Designing a minibinder against a lipocalin-like protein

The target is a lipocalin-like domain-containing protein from Spirosomataceae, and the sequence used here may be a single domain of it. The site is a stretch of β-strands and neighboring loops, which the binder, a helical protein of 67 residues, meets with its first and third helices.

Target sequence: MKKTFVLLLLILILTQCATKERQIQGTWKTDSISNFVNGFSHTNNSQDEHWSNFEYNEKNEVFERRKAEFRKYDYKIVSGDSLVYLDSAGNFLNGYKILKLDESHLILKKDQKPYLPGKNQKLYEIRFFSKISSDSISALK

Starting binder: SLEEPLAVAALAIMEDPDLSPEERKAIKKFIRKILKKIAEEESEDIDPDERVRINFFKANARKILSQ

In silico complex, binder last:
């Protein structure tokens, strides 16, 4: 009985350590973007069609699609909470902190470099995504 | 564009508690100039990501100018 309980706890811990690279795979719709400059903020919600969808695959490639346009990046997840975009030569393009990743939700934060040195400037962006199901992807084609 | 860094800097400076009334007035005047330029450029096609940044600035600039 005690050995079964310990084994069950170990299994639960191991399943909670599921790789974020597996969880992020699929297609994500941009739902909203919040921008912050110190105490100022604004949230743009997806009401219209023009924002990107992001498809992450098992080859560590991410495709950004906006209507008929697309861009391809390589990606990796570092330290379990840093999503890094790379160009085809492996050079750094962008980095995001993963604030949330589950089966349906992805939340990314990007800190930005202050424009004025020596002043208290906290500039960042938070992007909110929802996962598109396989059936919905077929309907979009 | 060139206007985005200056616009963001103006918003950040407006939270400085040590601004004099004269400095605050000058920054508000600059913010009004940026809003006017945005209104003129909105008649052009811009990409959606720039639209997000413009909406951020417009919303917060209007809040400041209403104070």
């Amino acid at each position: 009985m005690k050995k079964t309980f310990v084994l069950l706890l170990l299994i639960l811990i191991l399943t909670q350590c599921a790789t974020k690279e597996r969880q992020i795979q699929g297609t994500w719709k941009t739902d909203s973007i919040s921008n912050f400059v110190n105490g100022f903020s604004h949230t743009n919600n997806s009401q219209d069609e023009h924002w990107s969808n992001f498809e992450y695959n098992e080859k560590n490639e991410v495709f950004e699609r906006r209507k008929a346009e697309f861009r391809k990046y390589d990606y990796k997840i570092v330290s379990g909470d840093s999503l890094v975009y790379l160009d085809s030569a492996g050079n750094f393009l962008n980095g995001y902190k993963i604030l949330k990743l589950d089966e349906s939700h992805l939340i990314l934060k990007k800190d930005q470099k202050p424009y004025l040195p020596g002043k208290n400037q906290k500039l960042y962006e938070i992007r909110f995504f929802s996962k598109i199901s396989s059936d919905s992807i077929s309907a979009l084609k | 564009s060139l206007e985005e860094p200056l616009a963001v800097a103006a918003l950040a400076i407006m939270e400085d508690p040590d601004l004099s009334p004269e400095e605050r007035k000058a920054i508000k005047k600059f913010i009004r100039k940026i809003l006017k330029k945005i209104a003129e450029e909105e008649s052009e096609d811009i990409d959606p990501d720039e639209r997000v940044r413009i909406n951020f600035f417009k919303a917060n600039a209007r809040k400041i100018l209403s104070q």

All structures here are computed, and every statement about binding is a prediction from a modeled interface, not a measurement. At each step a script makes three swaps in the parent, the best design so far. Because the swaps arrive together, explanations of their effects are inferences.

Step 1 makes Val52→Ala, Phe56→Leu and Ile64→Phe, and the complex is predicted to show impaired binding. The model cannot place this variant with confidence. In the parent, Val52 rests on target Ile33, Asn44 and Trp51, Phe56 lies across the strands around target Val37 and Phe40, and Ile64 touches that same Phe40. Shrinking two side chains while enlarging a third may spoil the fit of helix 3. The starting design stays the parent.

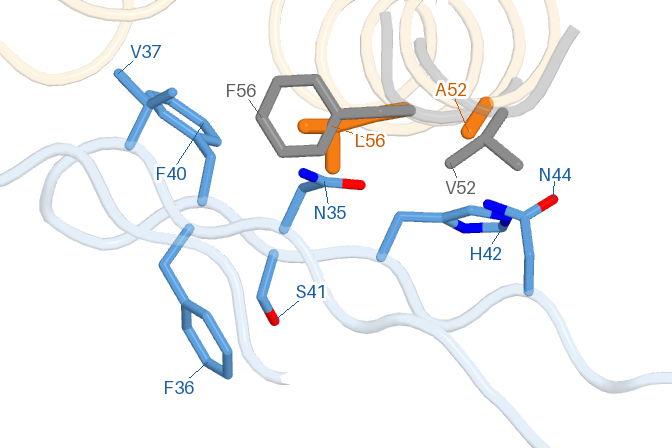
Phe56→Leu and Val52→Ala laid onto the parent's pose near target Val37, Phe40 and Asn44, with old side chains gray, new ones orange and target residues blue. Here and below, any dashes link polar atoms that lie close in one sampled model; the discussion ignores those that don't recur across predictions.

Step 2 adds Met14→Arg, Ala26→Lys and Asn60→Leu, which should make binding much tighter. Met14 has no steady contact, whereas Arg14 hydrogen-bonds to the backbone of target Val37 and Asn38. Leu60 gives up the asparagine's hydrogen bond to the backbone of target Ser41 but keeps its packing on Phe40, an aromatic ring that plausibly prefers a hydrocarbon neighbor. Position 26 stays off the interface. The pose also shifts: binder Glu3 and Ala7 replace Pro5 and Val8 against target Tyr115, and binder Leu11 reaches target Val37. This variant becomes the parent.

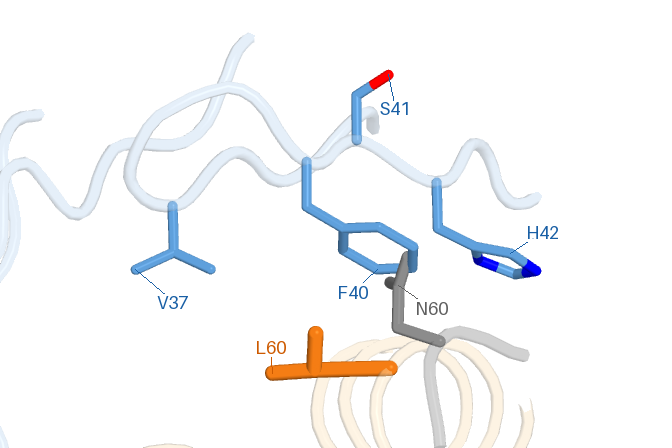
Asn60→Leu beside target Val37, Phe40, Ser41 and His42.

For step 3, Ile34→Thr, Phe57→Val and Arg62→Glu, predicted binding is higher. Positions 34 and 62 make no steady contact before or after, and Val57 only grazes target Tyr115, on which Phe57 packs. Meanwhile binder Glu3 packs on Tyr115, Val8 meets target Leu116 and Asp49 forms a salt bridge with target Arg66, though Phe56 leaves target Ser41 and His42. Removing the ring may let the helices settle differently, but the swapped residues' own contacts do not explain the gain. All three swaps carry forward into the new parent.

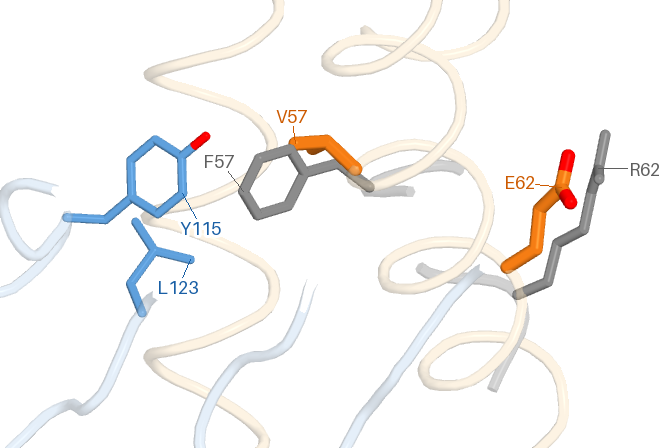
Phe57→Val and Arg62→Glu, with target Tyr115 and Leu123.

Following Glu3→Gln, Val8→Met and Leu60→Ala in step 4, the modeled complex shows greatly impaired binding. Gln3 loses the glutamate's hydrogen bond to target Tyr115, and Met8 loses the valine's hold on target Leu116. Ala60 still touches target Phe40, but a methyl group covers little of a ring. Binder Leu11 also leaves target Val37 and Tyr115, suggesting that helix 1 is seated less well despite some new contacts. The parent is kept.

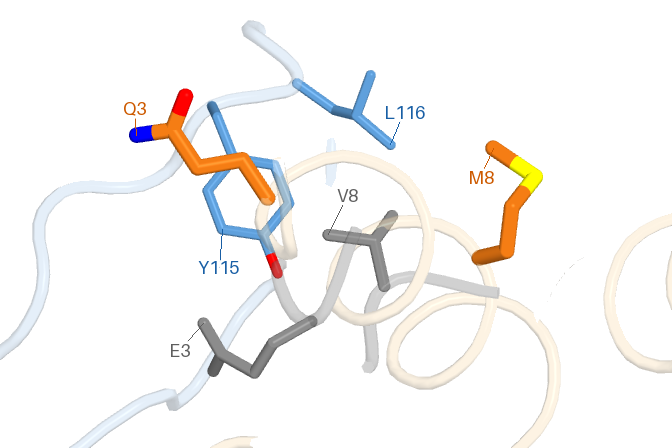
Glu3→Gln and Val8→Met near target Tyr115 and Leu116, with the old binder laid onto the new pose.

Step 5 adds Asp49→Gln, Phe56→Asp and Leu60→Ile, which should make binding much weaker. No reliable pose emerges. The parent's Asp49 pairs with target Arg66 and Arg127, which neutral glutamine cannot do through charge. Asp56 would press a carboxylate onto the largely nonpolar patch of target Val37, Phe40 and Leu123, a likely penalty because burying a charge strips away its water. The milder swap at 60 cannot be judged in this company, and the parent stands.

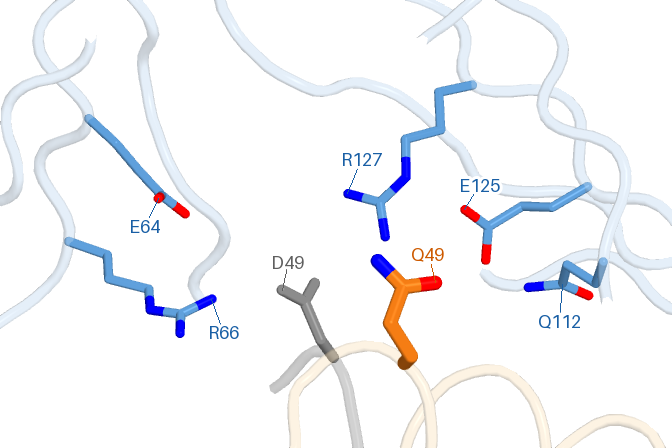
Asp49→Gln laid onto the parent's pose near target Glu64, Arg66 and Arg127.

For step 6, Arg14→Asn, Pro48→Glu and Lys63→Tyr, predicted binding is about steady. Asn14 loses the arginine's bond to the backbone of target Asn38, and binder Glu3 lets go of target Tyr115. Glu48 gives up the proline's contact with target Arg66, but stays on Trp51 and adds hydrogen bonds to target Ser52. Tyr63 packs on target Phe40 as the lysine does. Gains and losses may cancel, and the parent is retained.

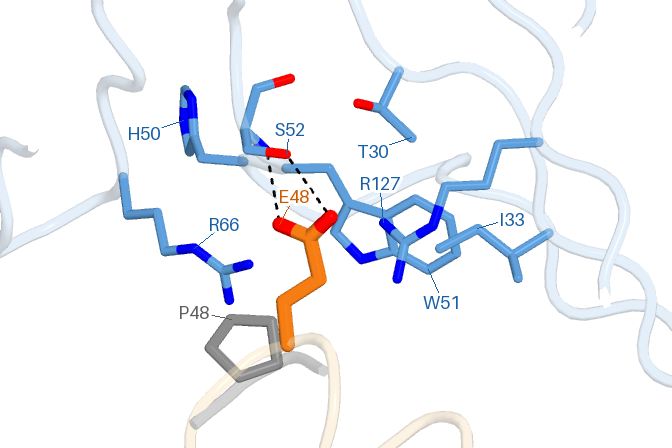
Pro48→Glu beside target Trp51, Ser52 and Arg66.

Following Ala7→Gly, Asp49→His and Asn55→His in step 7, the complex is predicted to bind far less well. Its placement is uncertain, so the parent's contacts are the only guide. Glycine removes the methyl group lying on target Tyr115 and tends to loosen a helix. His49 lacks the negative charge that suits target Arg66 and Arg127, and the bulkier His55 may not reproduce the hydrogen bond to target Asn44. None of these swaps is kept.

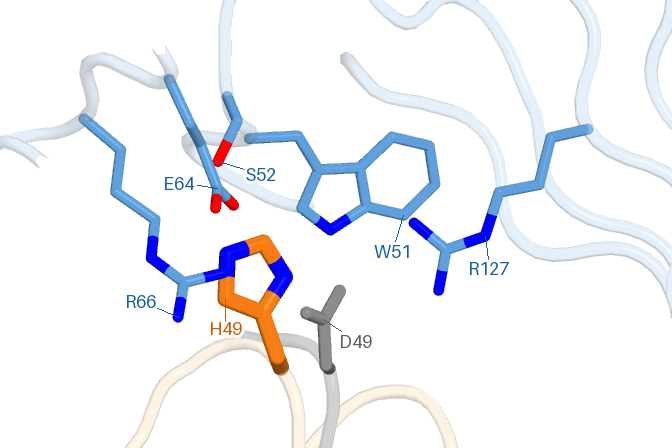
Asp49→His laid onto the parent's pose near target Glu64, Arg66 and Arg127.

Step 8 adds Val8→Asp, Glu44→Asp and Phe56→Leu, which should make binding little different. Asp8 stays on target Leu116 and gains a salt bridge to target Lys119, while binder position 44 remains out of contact. Leu56 covers much the same strand surface as phenylalanine, trading target Leu123 for Ser41 and His42. Leucine can apparently serve here, which points toward Val52→Ala or Ile64→Phe as the trouble in step 1, although that parent was different. The current parent stays.

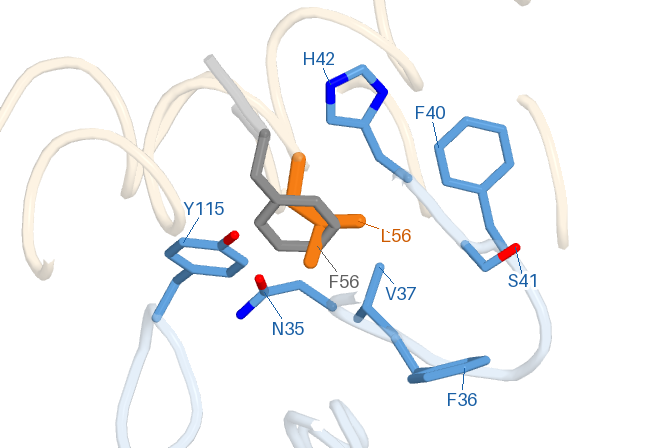
Phe56→Leu against target Asn35, Phe36, Val37, Phe40 and His42.

For step 9, Pro17→Ala, Pro48→Glu and Phe56→Asn, predicted binding is much lower. The model finds no trustworthy arrangement. Pro17 sits in a binder loop with no steady target contact, and Glu48 was tolerated in step 6, so suspicion falls on Asn56. It is close to leucine in size but polar, which suggests that the patch around target Val37 and Phe40 needs a hydrophobic partner. The variant is dropped.

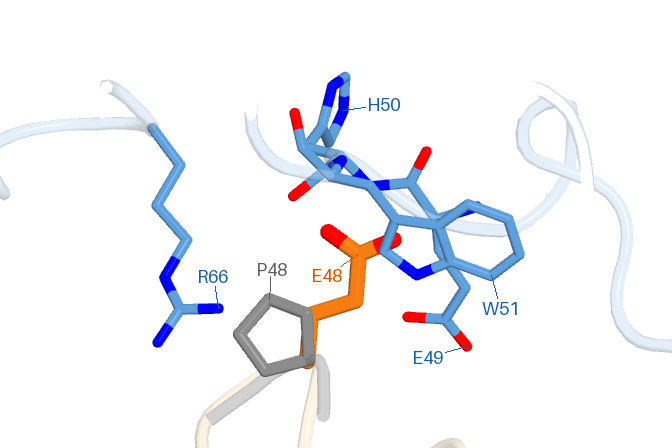
Pro48→Glu laid onto the parent's pose near target Trp51 and Arg66.

Following Glu3→Lys, Asp47→Asn and Leu60→Tyr in step 10, modeled binding is sharply impaired. Lys3 does not hold target Tyr115. Asn47 loses the aspartate's salt bridge to target Arg66, and binder Asp49 loses its own bridge to that arginine. Tyr60 reaches target Val37 as well as Phe40, but binder Leu11 leaves Val37, perhaps crowded out. The lost charge pairing is a plausible contributor, and the parent is unchanged.

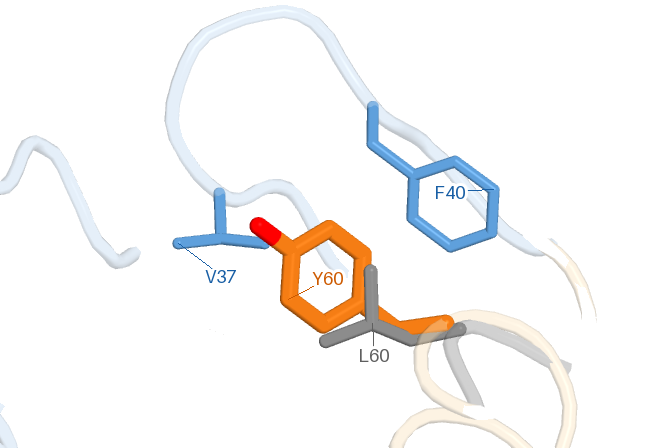
Leu60→Tyr beside target Val37 and Phe40.

Step 11 adds Val8→Gly, Val57→Phe and Ala59→Leu, which should make binding weaker. Gly8 has no side chain to pack on target Leu116. Phe57 regains target Tyr115, while Leu59 keeps target His42 but loses Phe40. Further along helix 3, Pro48 leaves target Trp51 and Asp49 loses target Arg66. That bridge appeared when Phe57 was removed in step 3, hinting that the ring shifts the helix. The parent remains.

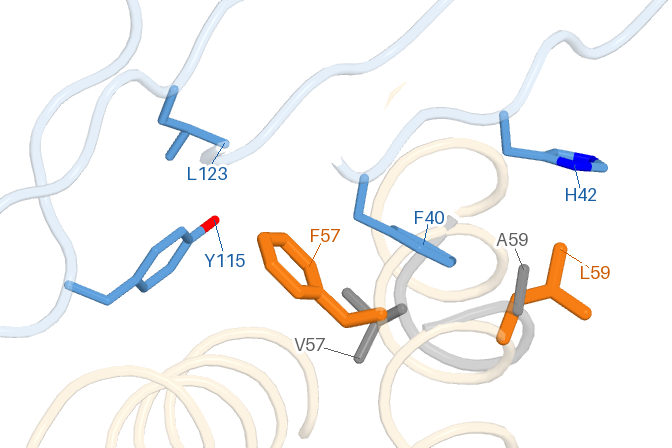
Ala59→Leu and Val57→Phe, with target Phe40, His42 and Tyr115.

For step 12, Val52→Asn, Val57→Asp and Ala59→Leu, expected binding is far lower. The variant has no dependable pose. Asn52 would put a polar amide where valine packs on target Ile33 and Trp51, and Asp57 would bring a charge near target Tyr115. Leu59 still allowed a pose in step 11, so the polar swaps are the likelier causes. The parent is kept.

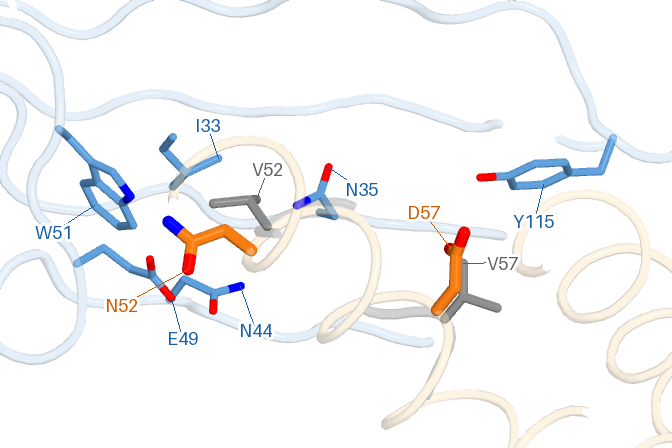
Val52→Asn and Val57→Asp laid onto the parent's pose near target Ile33, Asn44, Trp51 and Tyr115.

Following Val8→Ile, Pro48→Gly and Phe56→Arg in step 13, the complex is predicted to show severely impaired binding. The model cannot settle on a placement. Ile8 is a modest change beside target Leu116, but Gly48 removes the ring that rests on target Trp51 and Arg66. Arg56 puts a long, charged side chain on the patch where aspartate and asparagine also accompanied large losses. Nothing carries forward.

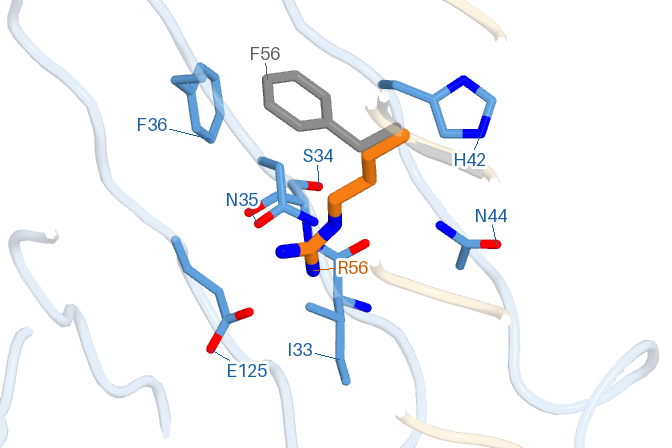
Phe56→Arg laid onto the parent's pose near target Asn35, Phe36, His42 and Asn44.

Step 14 adds Glu4→Ser, Leu11→Ala and Pro17→Asp, which should weaken binding greatly. Ser4 loses target Tyr115, and position 17 stays out of contact. Leu11 spans target Val37, Tyr115 and Leu116, whereas Ala11 reaches only Leu116. The pose shifts, and binder Glu3, Val8 and Arg14 all lose contacts, as if the leucine had been anchoring helix 1. The parent stands.

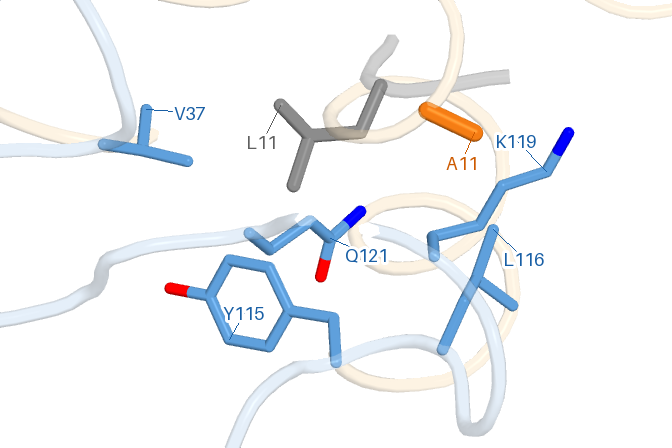
Leu11→Ala among target Val37, Tyr115 and Leu116.

For step 15, Leu11→Tyr, Arg14→Lys and Arg51→Ile, predicted binding is much lower. Tyr11 keeps target Val37 and Leu116 but trades Tyr115 for Gln121. Lys14 does not make the arginine's bond to the backbone of target Asn38, and Ile51 loses the packing on target Glu49. Binder Asp49 also parts from target Arg66. Losing Arg14 was tolerable in step 6, so the swaps at 11 and 51 seem more likely to matter. The variant is set aside.

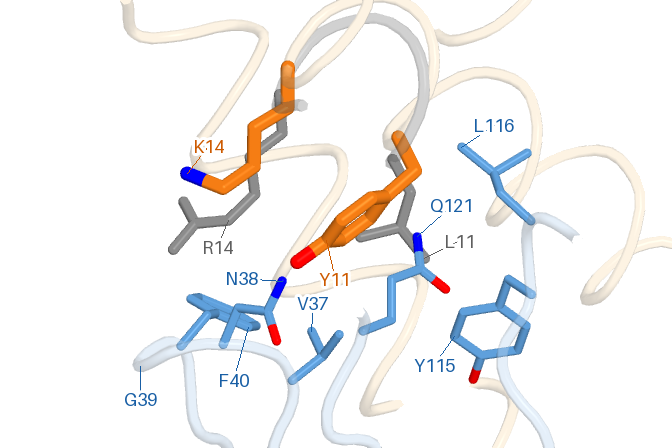
Leu11→Tyr and Arg14→Lys near target Val37, Asn38, Tyr115, Leu116 and Gln121.

Following Glu15→Leu, Asn55→Glu and Leu60→Gly in step 16, computed binding is strongly impaired. The binder's position cannot be assigned with confidence. Leu15 cannot make the glutamate's hydrogen bond to target Asn38, Glu55 changes the length and charge of the partner for target Asn44, and Gly60 leaves no side chain on target Phe40. Any of these could contribute, and the parent is retained.

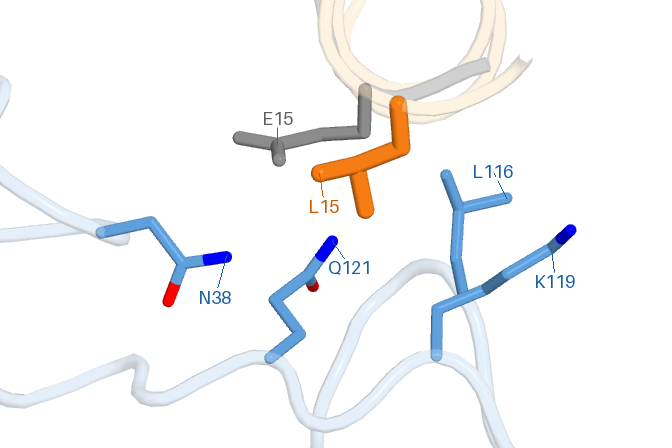
Glu15→Leu laid onto the parent's pose near target Asn38, Leu116 and Lys119.

The best design is the one from step 3, carrying Met14→Arg, Ala26→Lys, Ile34→Thr, Phe57→Val, Asn60→Leu and Arg62→Glu. It has a confidently modeled interface and is predicted to bind far better than the start.

Final binder: SLEEPLAVAALAIREDPDLSPEERKKIKKFIRKTLKKIAEEESEDIDPDERVRINFVKALAEKILSQ

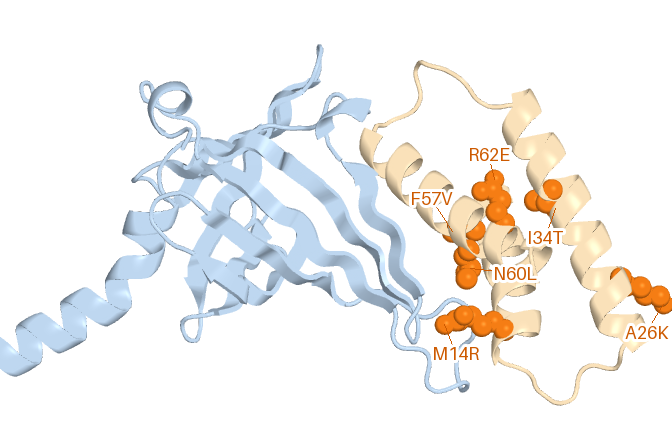
The whole final complex, with the target pale blue, the binder pale orange and side chains that differ from the start as orange spheres.

The predictions favor a hydrophobic face on helix 3: valine at binder position 52 against target Ile33 and Trp51, phenylalanine or leucine at 56 across target Val37 and Phe40, and leucine at 60 on Phe40, with small residues at 57 and 59. They also favor aspartates at binder positions 47 and 49 facing target Arg66, the latter reaching Arg127 too, and Asn55 as a partner for target Asn44. On helix 1, they favor Leu11 between target Val37, Tyr115 and Leu116, supported by Ala7 on Tyr115 and by Glu15 and Arg14 bonding to target Asn38. Binder positions 8, 14, 48 and 63 appear to accept some alternatives.

Although no swap was tested alone, the predictions argue against polar side chains at 52 and 56, removing the negative charge at 47 or 49, much smaller or larger residues at 11 and 60, and glycine anywhere it was tried on the binding face.